The starting design is a 63-residue minibinder that lays two helices across the strands of its target, holo-[acyl-carrier-protein] synthase from Eisenbacteria bacterium.

Target: MAIRGIGVDVVKVDRLVDSLERFGKRLENRLFTEAELDYCRRHMNPIPHLAARFAAKEAAFKAIGTGLSAGVGWKQAEVIQPGGQQPRLEFHGAALERFRALGGQHTHVSITHDGGLAIACVVIES

Starting design: MDEEEKIVELVIKAIKSLFDKIPDPEVYDQVMEIIKEMLKDYLSDEGFKKLDERYEKVKAERQ

In silico complex, binder last:
Amino acid sequence: MAIRGIGVDVVKVDRLVDSLERFGKRLENRLFTEAELDYCRRHMNPIPHLAARFAAKEAAFKAIGTGLSAGVGWKQAEVIQPGGQQPRLEFHGAALERFRALGGQHTHVSITHDGGLAIACVVIES
Amino acid sequence: MDEEEKIVELVIKAIKSLFDKIPDPEVYDQVMEIIKEMLKDYLSDEGFKKLDERYEKVKAERQ
Repeated sequence: MAIRGIGVDVVKVDRLVDSLERFGKRLENRLFTEAELDYCRRHMNPIPHLAARFAAKEAAFKAIGTGLSAGVGWKQAEVIQPGGQQPRLEFHGAALERFRALGGQHTHVSITHDGGLAIACVVIES
Repeated sequence: MDEEEKIVELVIKAIKSLFDKIPDPEVYDQVMEIIKEMLKDYLSDEGFKKLDERYEKVKAERQ
């Protein structure tokens, strides 16, 4: 077992809110999969949950070392949280290809939010 | 609790969650250093001191 990548991101919830208010559903649909939006909207206030997913995607792209370049898009890192269980992170498309090229086999994600901030940590193991 | 205390508490929750998944000291030390770099604009010197103290306690509890 070896660590192949680490990514961390911190998001101010208010900054994400400002962007979503300015650019609307087009931004929402660019950043998040339908499954992610559906999950977040089940909560009374979906905003902290969206911010947490945004932070997780940023952390994931840092962990694979690409950012949003080389064909990598926002939906290619997806947070999966079935039934309110612990979240997990899946890569798709070009991001998945990069994950595999790193020798990645497992991802770990830690997502926390409170007080207007969201923090995500992503660790990739072989 | 004030804004800095909330941030410290949030980081400690995140790192504890990671410790449970990856019990390798090099990993969570590295993650903590990255977190601290990202928090340069969020915490004062005193905030970082509190974070360091809390983190060392978490590590001591896990050894």

The binder's first helix runs along the target from Val109 to Asp114 and also meets Leu117, Ile119 and Val123. Its second helix covers a largely hydrophobic patch that includes target Ile3, Ile6, Val8 and Cys121. All structures and binding outcomes here are computed rather than measured. Each round makes one or two swaps in the parent sequence, the best design so far.

## Round 1: Position 7

Problem: Binder Ile7, in the first helix, rests against target Leu117. Is swapping isoleucine 7 to proline predicted to harm binding?

Solution: Yes, severely, and the swap is dropped. The variant has no reliable placement on the target. Proline cannot donate a backbone hydrogen bond, so it probably disrupts the helix.

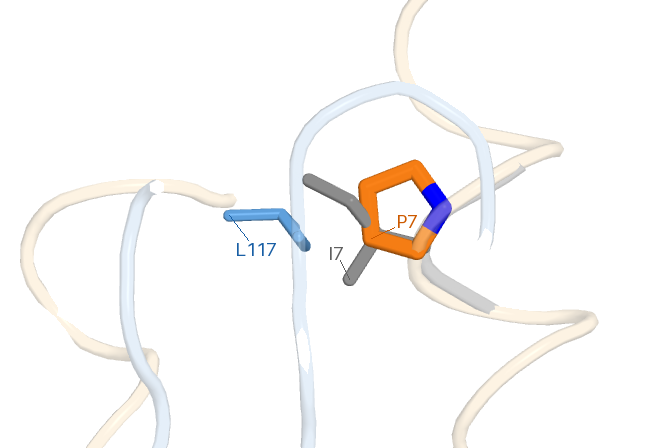
Isoleucine 7 to proline, overlaid on the parent's pose near target Leu117, with the old side chain gray, the new one orange and target residues blue. Each close-up shows one of several predicted models, with close polar atoms joined by dashes; the description keeps to bonds found in a majority of the models.

## Round 2: Position 42

Problem: Binder Tyr42 sits in a loop against target Lys12. True or false: changing tyrosine 42 to glutamine leaves predicted binding about equal?

Solution: False; the variant is predicted to bind worse, so tyrosine stays. Glutamine only grazes target Val10, and likely cannot replace the ring's broad packing surface.

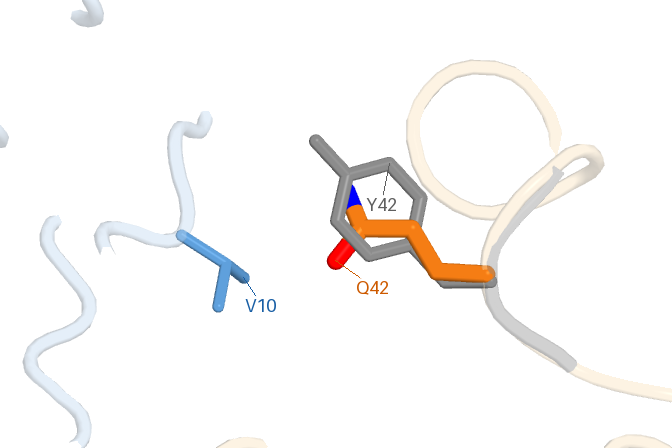
Tyrosine 42 to glutamine near target Val10, with the old binder overlaid on the new pose.

## Round 3: Position 17

Problem: Binder Ser17, in the first helix, just brushes target Ser110. Which way, if any, would serine 17 to threonine move binding?

Solution: Predicted binding stays about level, and serine is retained. Threonine, with its extra methyl group, sits more fully against target Ser110. Contacts elsewhere come and go, perhaps cancelling out.

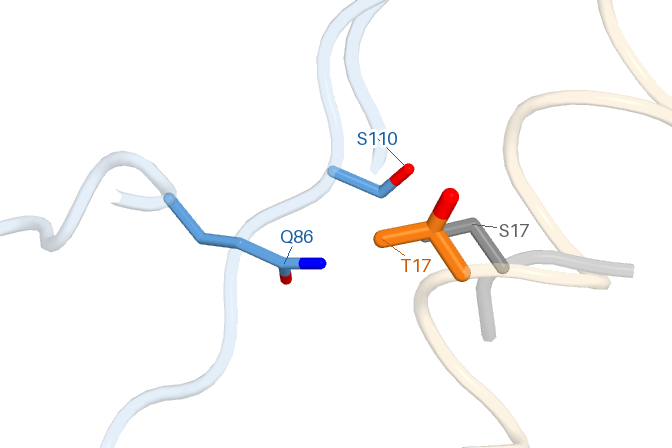
Serine 17 to threonine, with target Gln86 and Ser110.

## Round 4: Positions 22 and 35

Problem: Binder Ile22, in the loop between the helices, touches target His108 and Val123, while Ile35 in the second helix meets target Val8. Might isoleucine 22 to threonine plus isoleucine 35 to glutamate bind more poorly?

Solution: Yes, much poorer binding is expected, and neither swap is kept. No dependable complex emerges. Both swaps make hydrophobic contact points polar, and a charge beside target Val8 could be costly, but their effects cannot be separated.

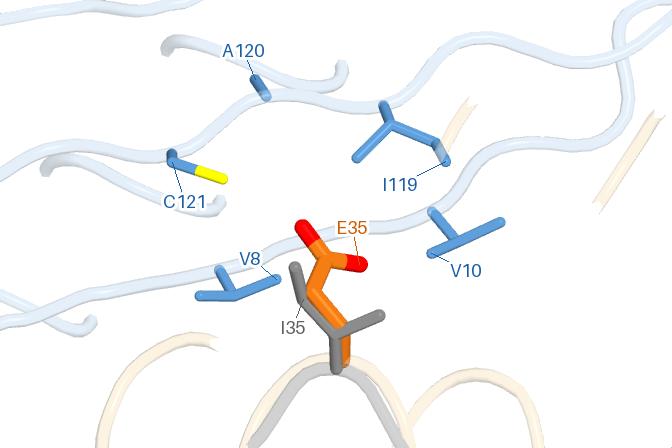
Isoleucine 35 to glutamate, overlaid on the parent's pose near target Val8, Val10, Ile119 and Cys121.

## Round 5: Positions 39 and 42

Problem: Binder Leu39, in the second helix, has no consistent target contact, while Tyr42 leans on target Lys12. Should leucine 39 to methionine with tyrosine 42 to arginine count as a gain in binding?

Solution: No, predicted binding falls sharply, and the parent sequence stands. The binder's position becomes uncertain. Arginine may be repelled by target Lys12, though the methionine could also contribute.

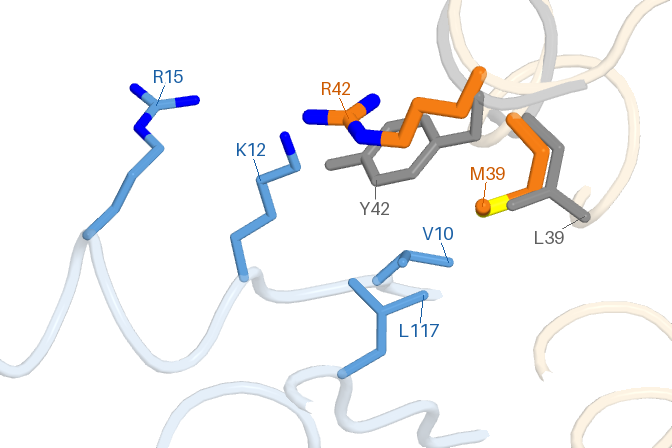
Tyrosine 42 to arginine and leucine 39 to methionine, overlaid on the parent's pose near target Val10, Lys12, Arg15 and Leu117.

## Round 6: Positions 10 and 14

Problem: In the first helix, binder Leu10 touches target Thr112, His113, Asp114, Leu117 and Ile119, and binder Ala14 has a backbone hydrogen bond with target Ser110. Is leucine 10 to methionine plus alanine 14 to isoleucine harmful to binding?

Solution: No, the pair is predicted to help, and both swaps enter the parent sequence. Methionine keeps leucine's contacts and adds target Ala118. Isoleucine lies against target Ser110, Ile111, Thr112 and Ile119, plausibly filling space that alanine leaves empty. The credit belongs to the pair.

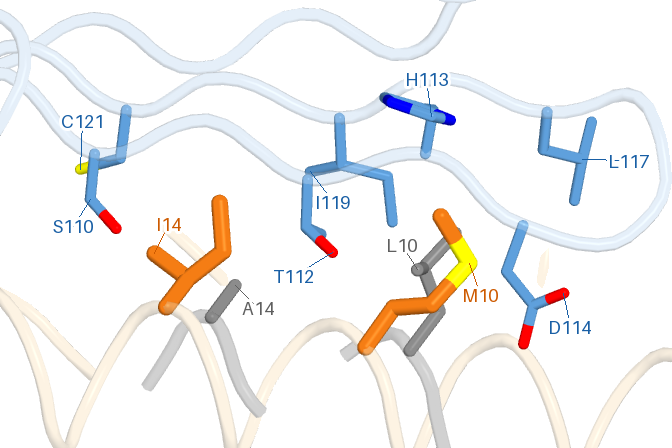
Leucine 10 to methionine and alanine 14 to isoleucine, with target Ser110, Thr112, Leu117 and Ile119.

## Round 7: Positions 10 and 34

Problem: Binder Met10 nestles between target Thr112 and Ile119, and Ile34 in the second helix touches target Ile6. True or false: methionine 10 to lysine with isoleucine 34 to tryptophan binds about as well as the parent sequence?

Solution: False; modelled binding is far worse, and both are discarded. No convincing arrangement is found. Lysine may bury a charge, tryptophan may be too bulky, or both.

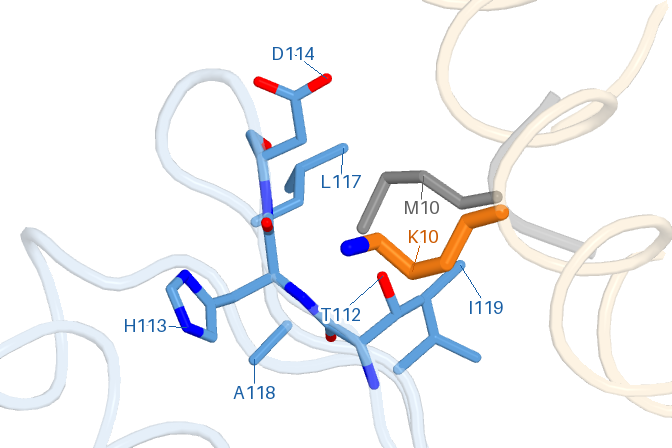
Methionine 10 to lysine, overlaid on the parent's pose near target Thr112, Asp114, Leu117 and Ile119.

## Round 8: Positions 14 and 39

Problem: Binder Ile14 covers target Ser110 through Thr112 and Ile119, while binder Leu39 now skims target Val10. In what direction, if any, would isoleucine 14 to threonine plus leucine 39 to valine shift binding?

Solution: Steeply downward in the prediction, so neither carries forward. The modelled complex is too uncertain to read. Threonine gives up hydrophobic surface and valine suits helices less well than leucine, so either could be responsible.

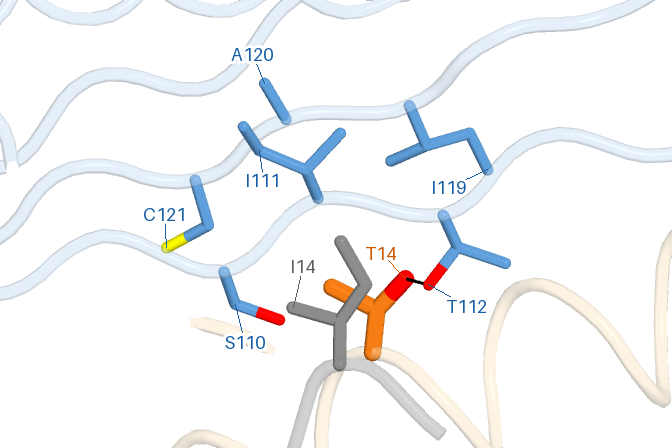
Isoleucine 14 to threonine, with target Ser110, Ile111, Thr112 and Ile119.

## Round 9: Positions 6 and 38

Problem: Binder Lys6, in the first helix, touches the target loop at Asp114 and Gly115. Met38, in the second, meets target Val8. Might lysine 6 to leucine with methionine 38 to phenylalanine weaken binding?

Solution: No, better binding is expected, and both join the parent sequence. Leucine holds the loop contacts and adds target Leu117, while phenylalanine reaches target Gly7, Val8 and Lys62. Binder Glu3 also gains a salt bridge to target Lys12. Broader hydrophobic packing is a likely reason, though neither swap is tested alone.

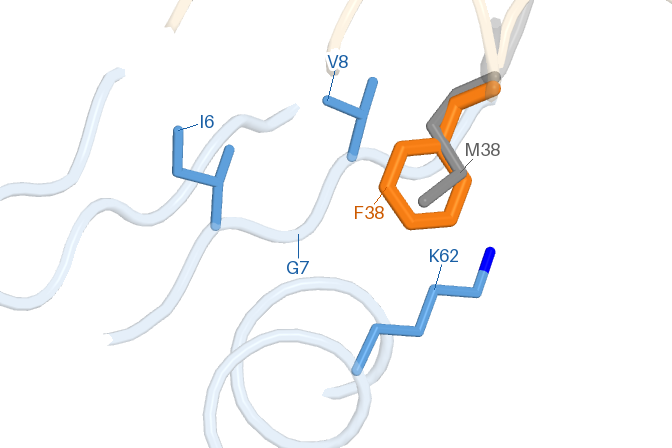
Methionine 38 to phenylalanine, with target Ile6, Gly7, Val8 and Lys62.

## Round 10: Position 10

Problem: Binder Met10 contacts target Thr112 through Asp114 and Leu117 through Ile119. Should methionine 10 to serine be considered a gain in binding?

Solution: No, it is predicted to be about neutral, and methionine stays. Serine retains only target Ile119, but binder Ile7, Lys13 and Ile14 pick up target Ile119, Thr112 and Ala120, respectively. These neighbours may compensate for the smaller side chain.

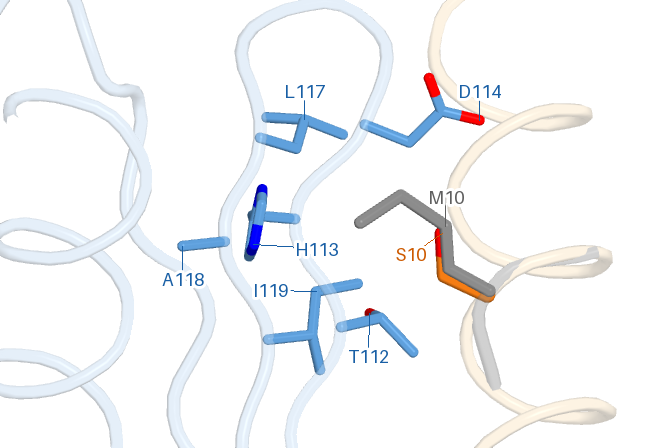
Methionine 10 to serine, with target Thr112, Leu117 and Ile119.

## Round 11: Position 10 again

Problem: Binder Met10 still occupies its niche by target Thr112, Leu117 and Ile119. Is methionine 10 to isoleucine detrimental to binding?

Solution: Yes, the predicted loss is large, and the swap is rejected. There is no trustworthy structure to explain why. Since leucine, methionine and serine are all accommodated, the trouble may be shape: isoleucine branches right beside the backbone.

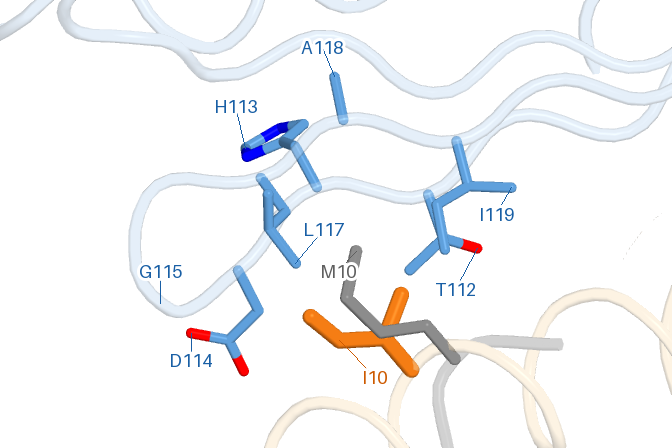
Methionine 10 to isoleucine, with target Thr112, His113, Leu117 and Ile119.

## Round 12: Position 3

Problem: Binder Glu3, early in the first helix, forms a salt bridge with target Lys12. True or false: glutamate 3 to valine leaves binding about the same?

Solution: False; computed binding is weaker, so glutamate remains. Valine makes only glancing contact with target Leu117, which probably cannot repay the lost charge pairing.

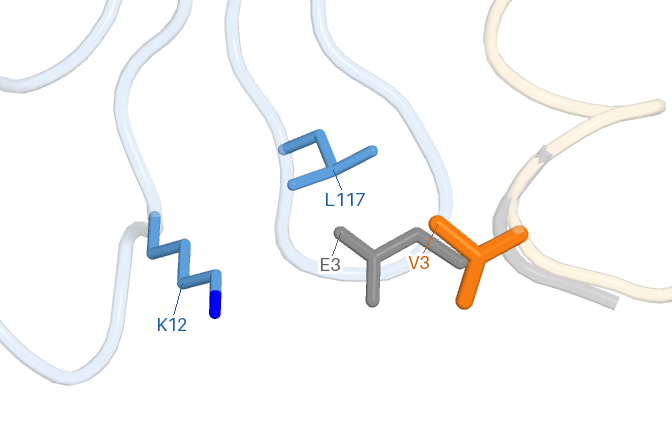
Glutamate 3 to valine, with target Lys12 and Leu117.

## Round 13: Positions 30 and 42

Problem: Binder Gln30, in the second helix, touches target Ile3, and binder Tyr42 now rests on target Val10. Where, if anywhere, would glutamine 30 to arginine plus tyrosine 42 to methionine take binding?

Solution: Predicted binding goes down, and the parent sequence is unchanged. Arginine touches target Ile3 and Ile6, methionine keeps target Val10, and nearby packing shifts. These contacts do not readily explain the loss.

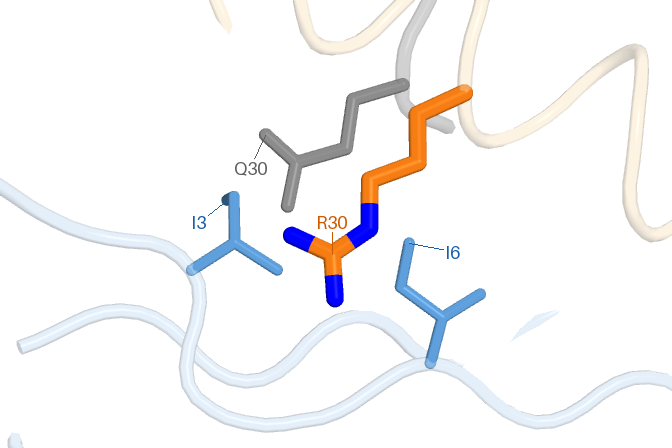
Glutamine 30 to arginine, with target Ile3 and Ile6.

## Round 14: Position 21

Problem: Binder Lys21, at the end of the first helix, hydrogen bonds to the backbone of target Val109. Might lysine 21 to threonine bind more poorly?

Solution: No, it is predicted to bind better and becomes the parent sequence. Threonine engages target His108 through backbone and side-chain hydrogen bonding, and binder Phe38 gains target Ile6. A short polar group may secure this strand with less loss of freedom than flexible lysine.

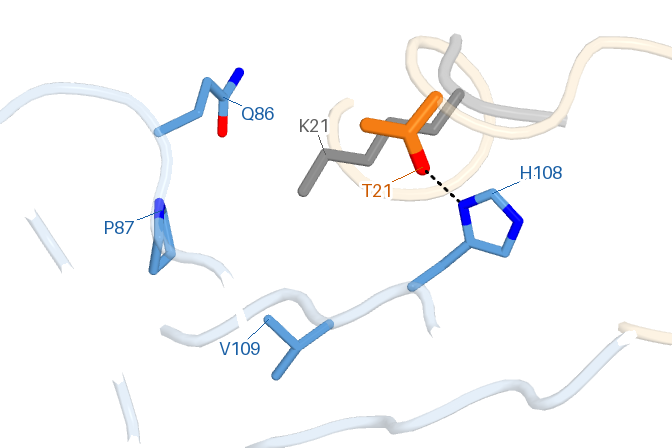
Lysine 21 to threonine, with target Gln86, Pro87, His108 and Val109.

## Round 15: Positions 18 and 42

Problem: Binder Leu18, in the first helix, sits against target His108 through Ser110, Cys121 and Val123, while binder Tyr42 meets target Val10. Does leucine 18 to methionine with tyrosine 42 to glutamate qualify as a gain in binding?

Solution: No, it brings a large predicted loss, and both swaps are dropped. Methionine lets go of target His108 and Val109, glutamate finds no lasting partner, and binder Thr21 loses hydrogen bonding to target His108. The interface appears to loosen at both sites.

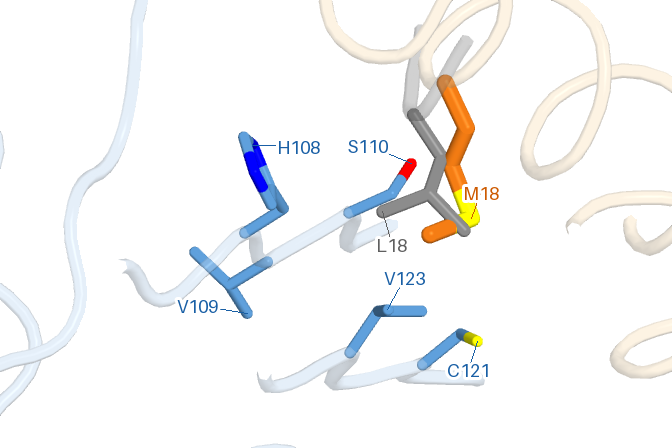
Leucine 18 to methionine, with target His108, Val109, Ser110, Cys121 and Val123.

## Round 16: Position 21 again

Problem: Binder Thr21 hydrogen bonds with target His108. Does threonine 21 to glutamate hurt binding?

Solution: No, the modelled effect is about neutral, and threonine is kept. Glutamate hydrogen bonds to target Gln86 and His108, suggesting that engaging the histidine matters more than side-chain length.

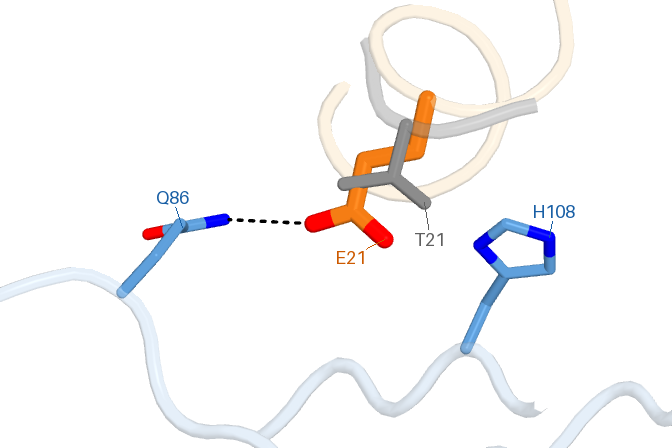
Threonine 21 to glutamate, with target Gln86 and His108.

## Round 17: Positions 6 and 10

Problem: Binder Leu6 touches target Asp114, Gly115 and Leu117, beside binder Met10 in its niche by target Thr112 and Ile119. True or false: leucine 6 to histidine plus methionine 10 to asparagine roughly matches the parent sequence?

Solution: False; predicted binding is much weaker, and neither is adopted. The variant has no well-defined position on the target. Making both sites polar may remove too much hydrophobic cover from target Leu117, even though serine alone is tolerated at binder position 10.

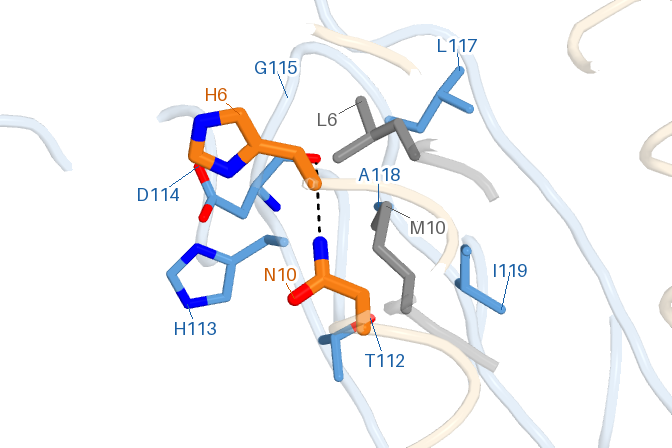
Methionine 10 to asparagine and leucine 6 to histidine, overlaid on the parent's pose near target Asp114, Gly115, Leu117 and Ile119.

## What the predictions favor

The best design comes from round 14 and carries Leu6, Met10, Ile14, Thr21 and Phe38. Its interface is confidently modelled, and it is predicted to bind far better than the start.

Final design: MDEEELIVEMVIKIIKSLFDTIPDPEVYDQVMEIIKEFLKDYLSDEGFKKLDERYEKVKAERQ

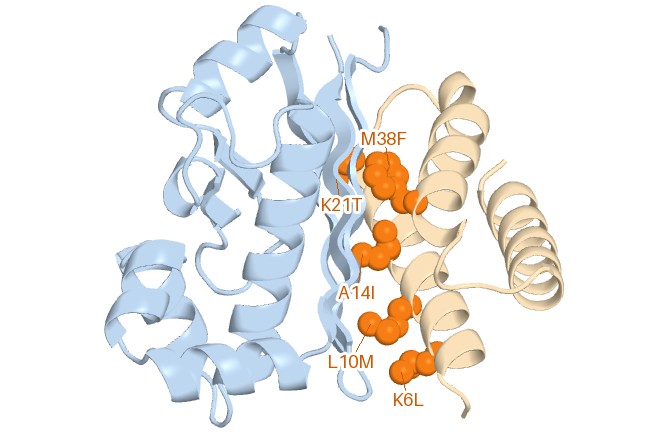
The final complex, with the target pale blue, the binder pale orange and side chains that differ from the start as orange spheres.

The predictions favor a hydrophobic face spread over the target's strands. On the binder's first helix, Leu6 and Ile7 cover target Leu117, Ile14 packs between target Ser110 and Ile119, and Leu18 spans from target His108 to Val123. On the second, Ile34, Ile35 and aromatic Phe38 cover the target strand from Ile6 to Val8. Much of this evidence comes from paired swaps, so it supports the face as a whole more firmly than any one residue. Binder position 10 accepts methionine, leucine or even serine, but fares badly with isoleucine.

Around that face, the predictions favor a binder with glutamate at position 3 for target Lys12, threonine or glutamate at 21 to hydrogen bond with target His108, and tyrosine at 42 beside target Val10. They argue against proline within the first helix and, more tentatively, against charged or multiple polar swaps in the hydrophobic face.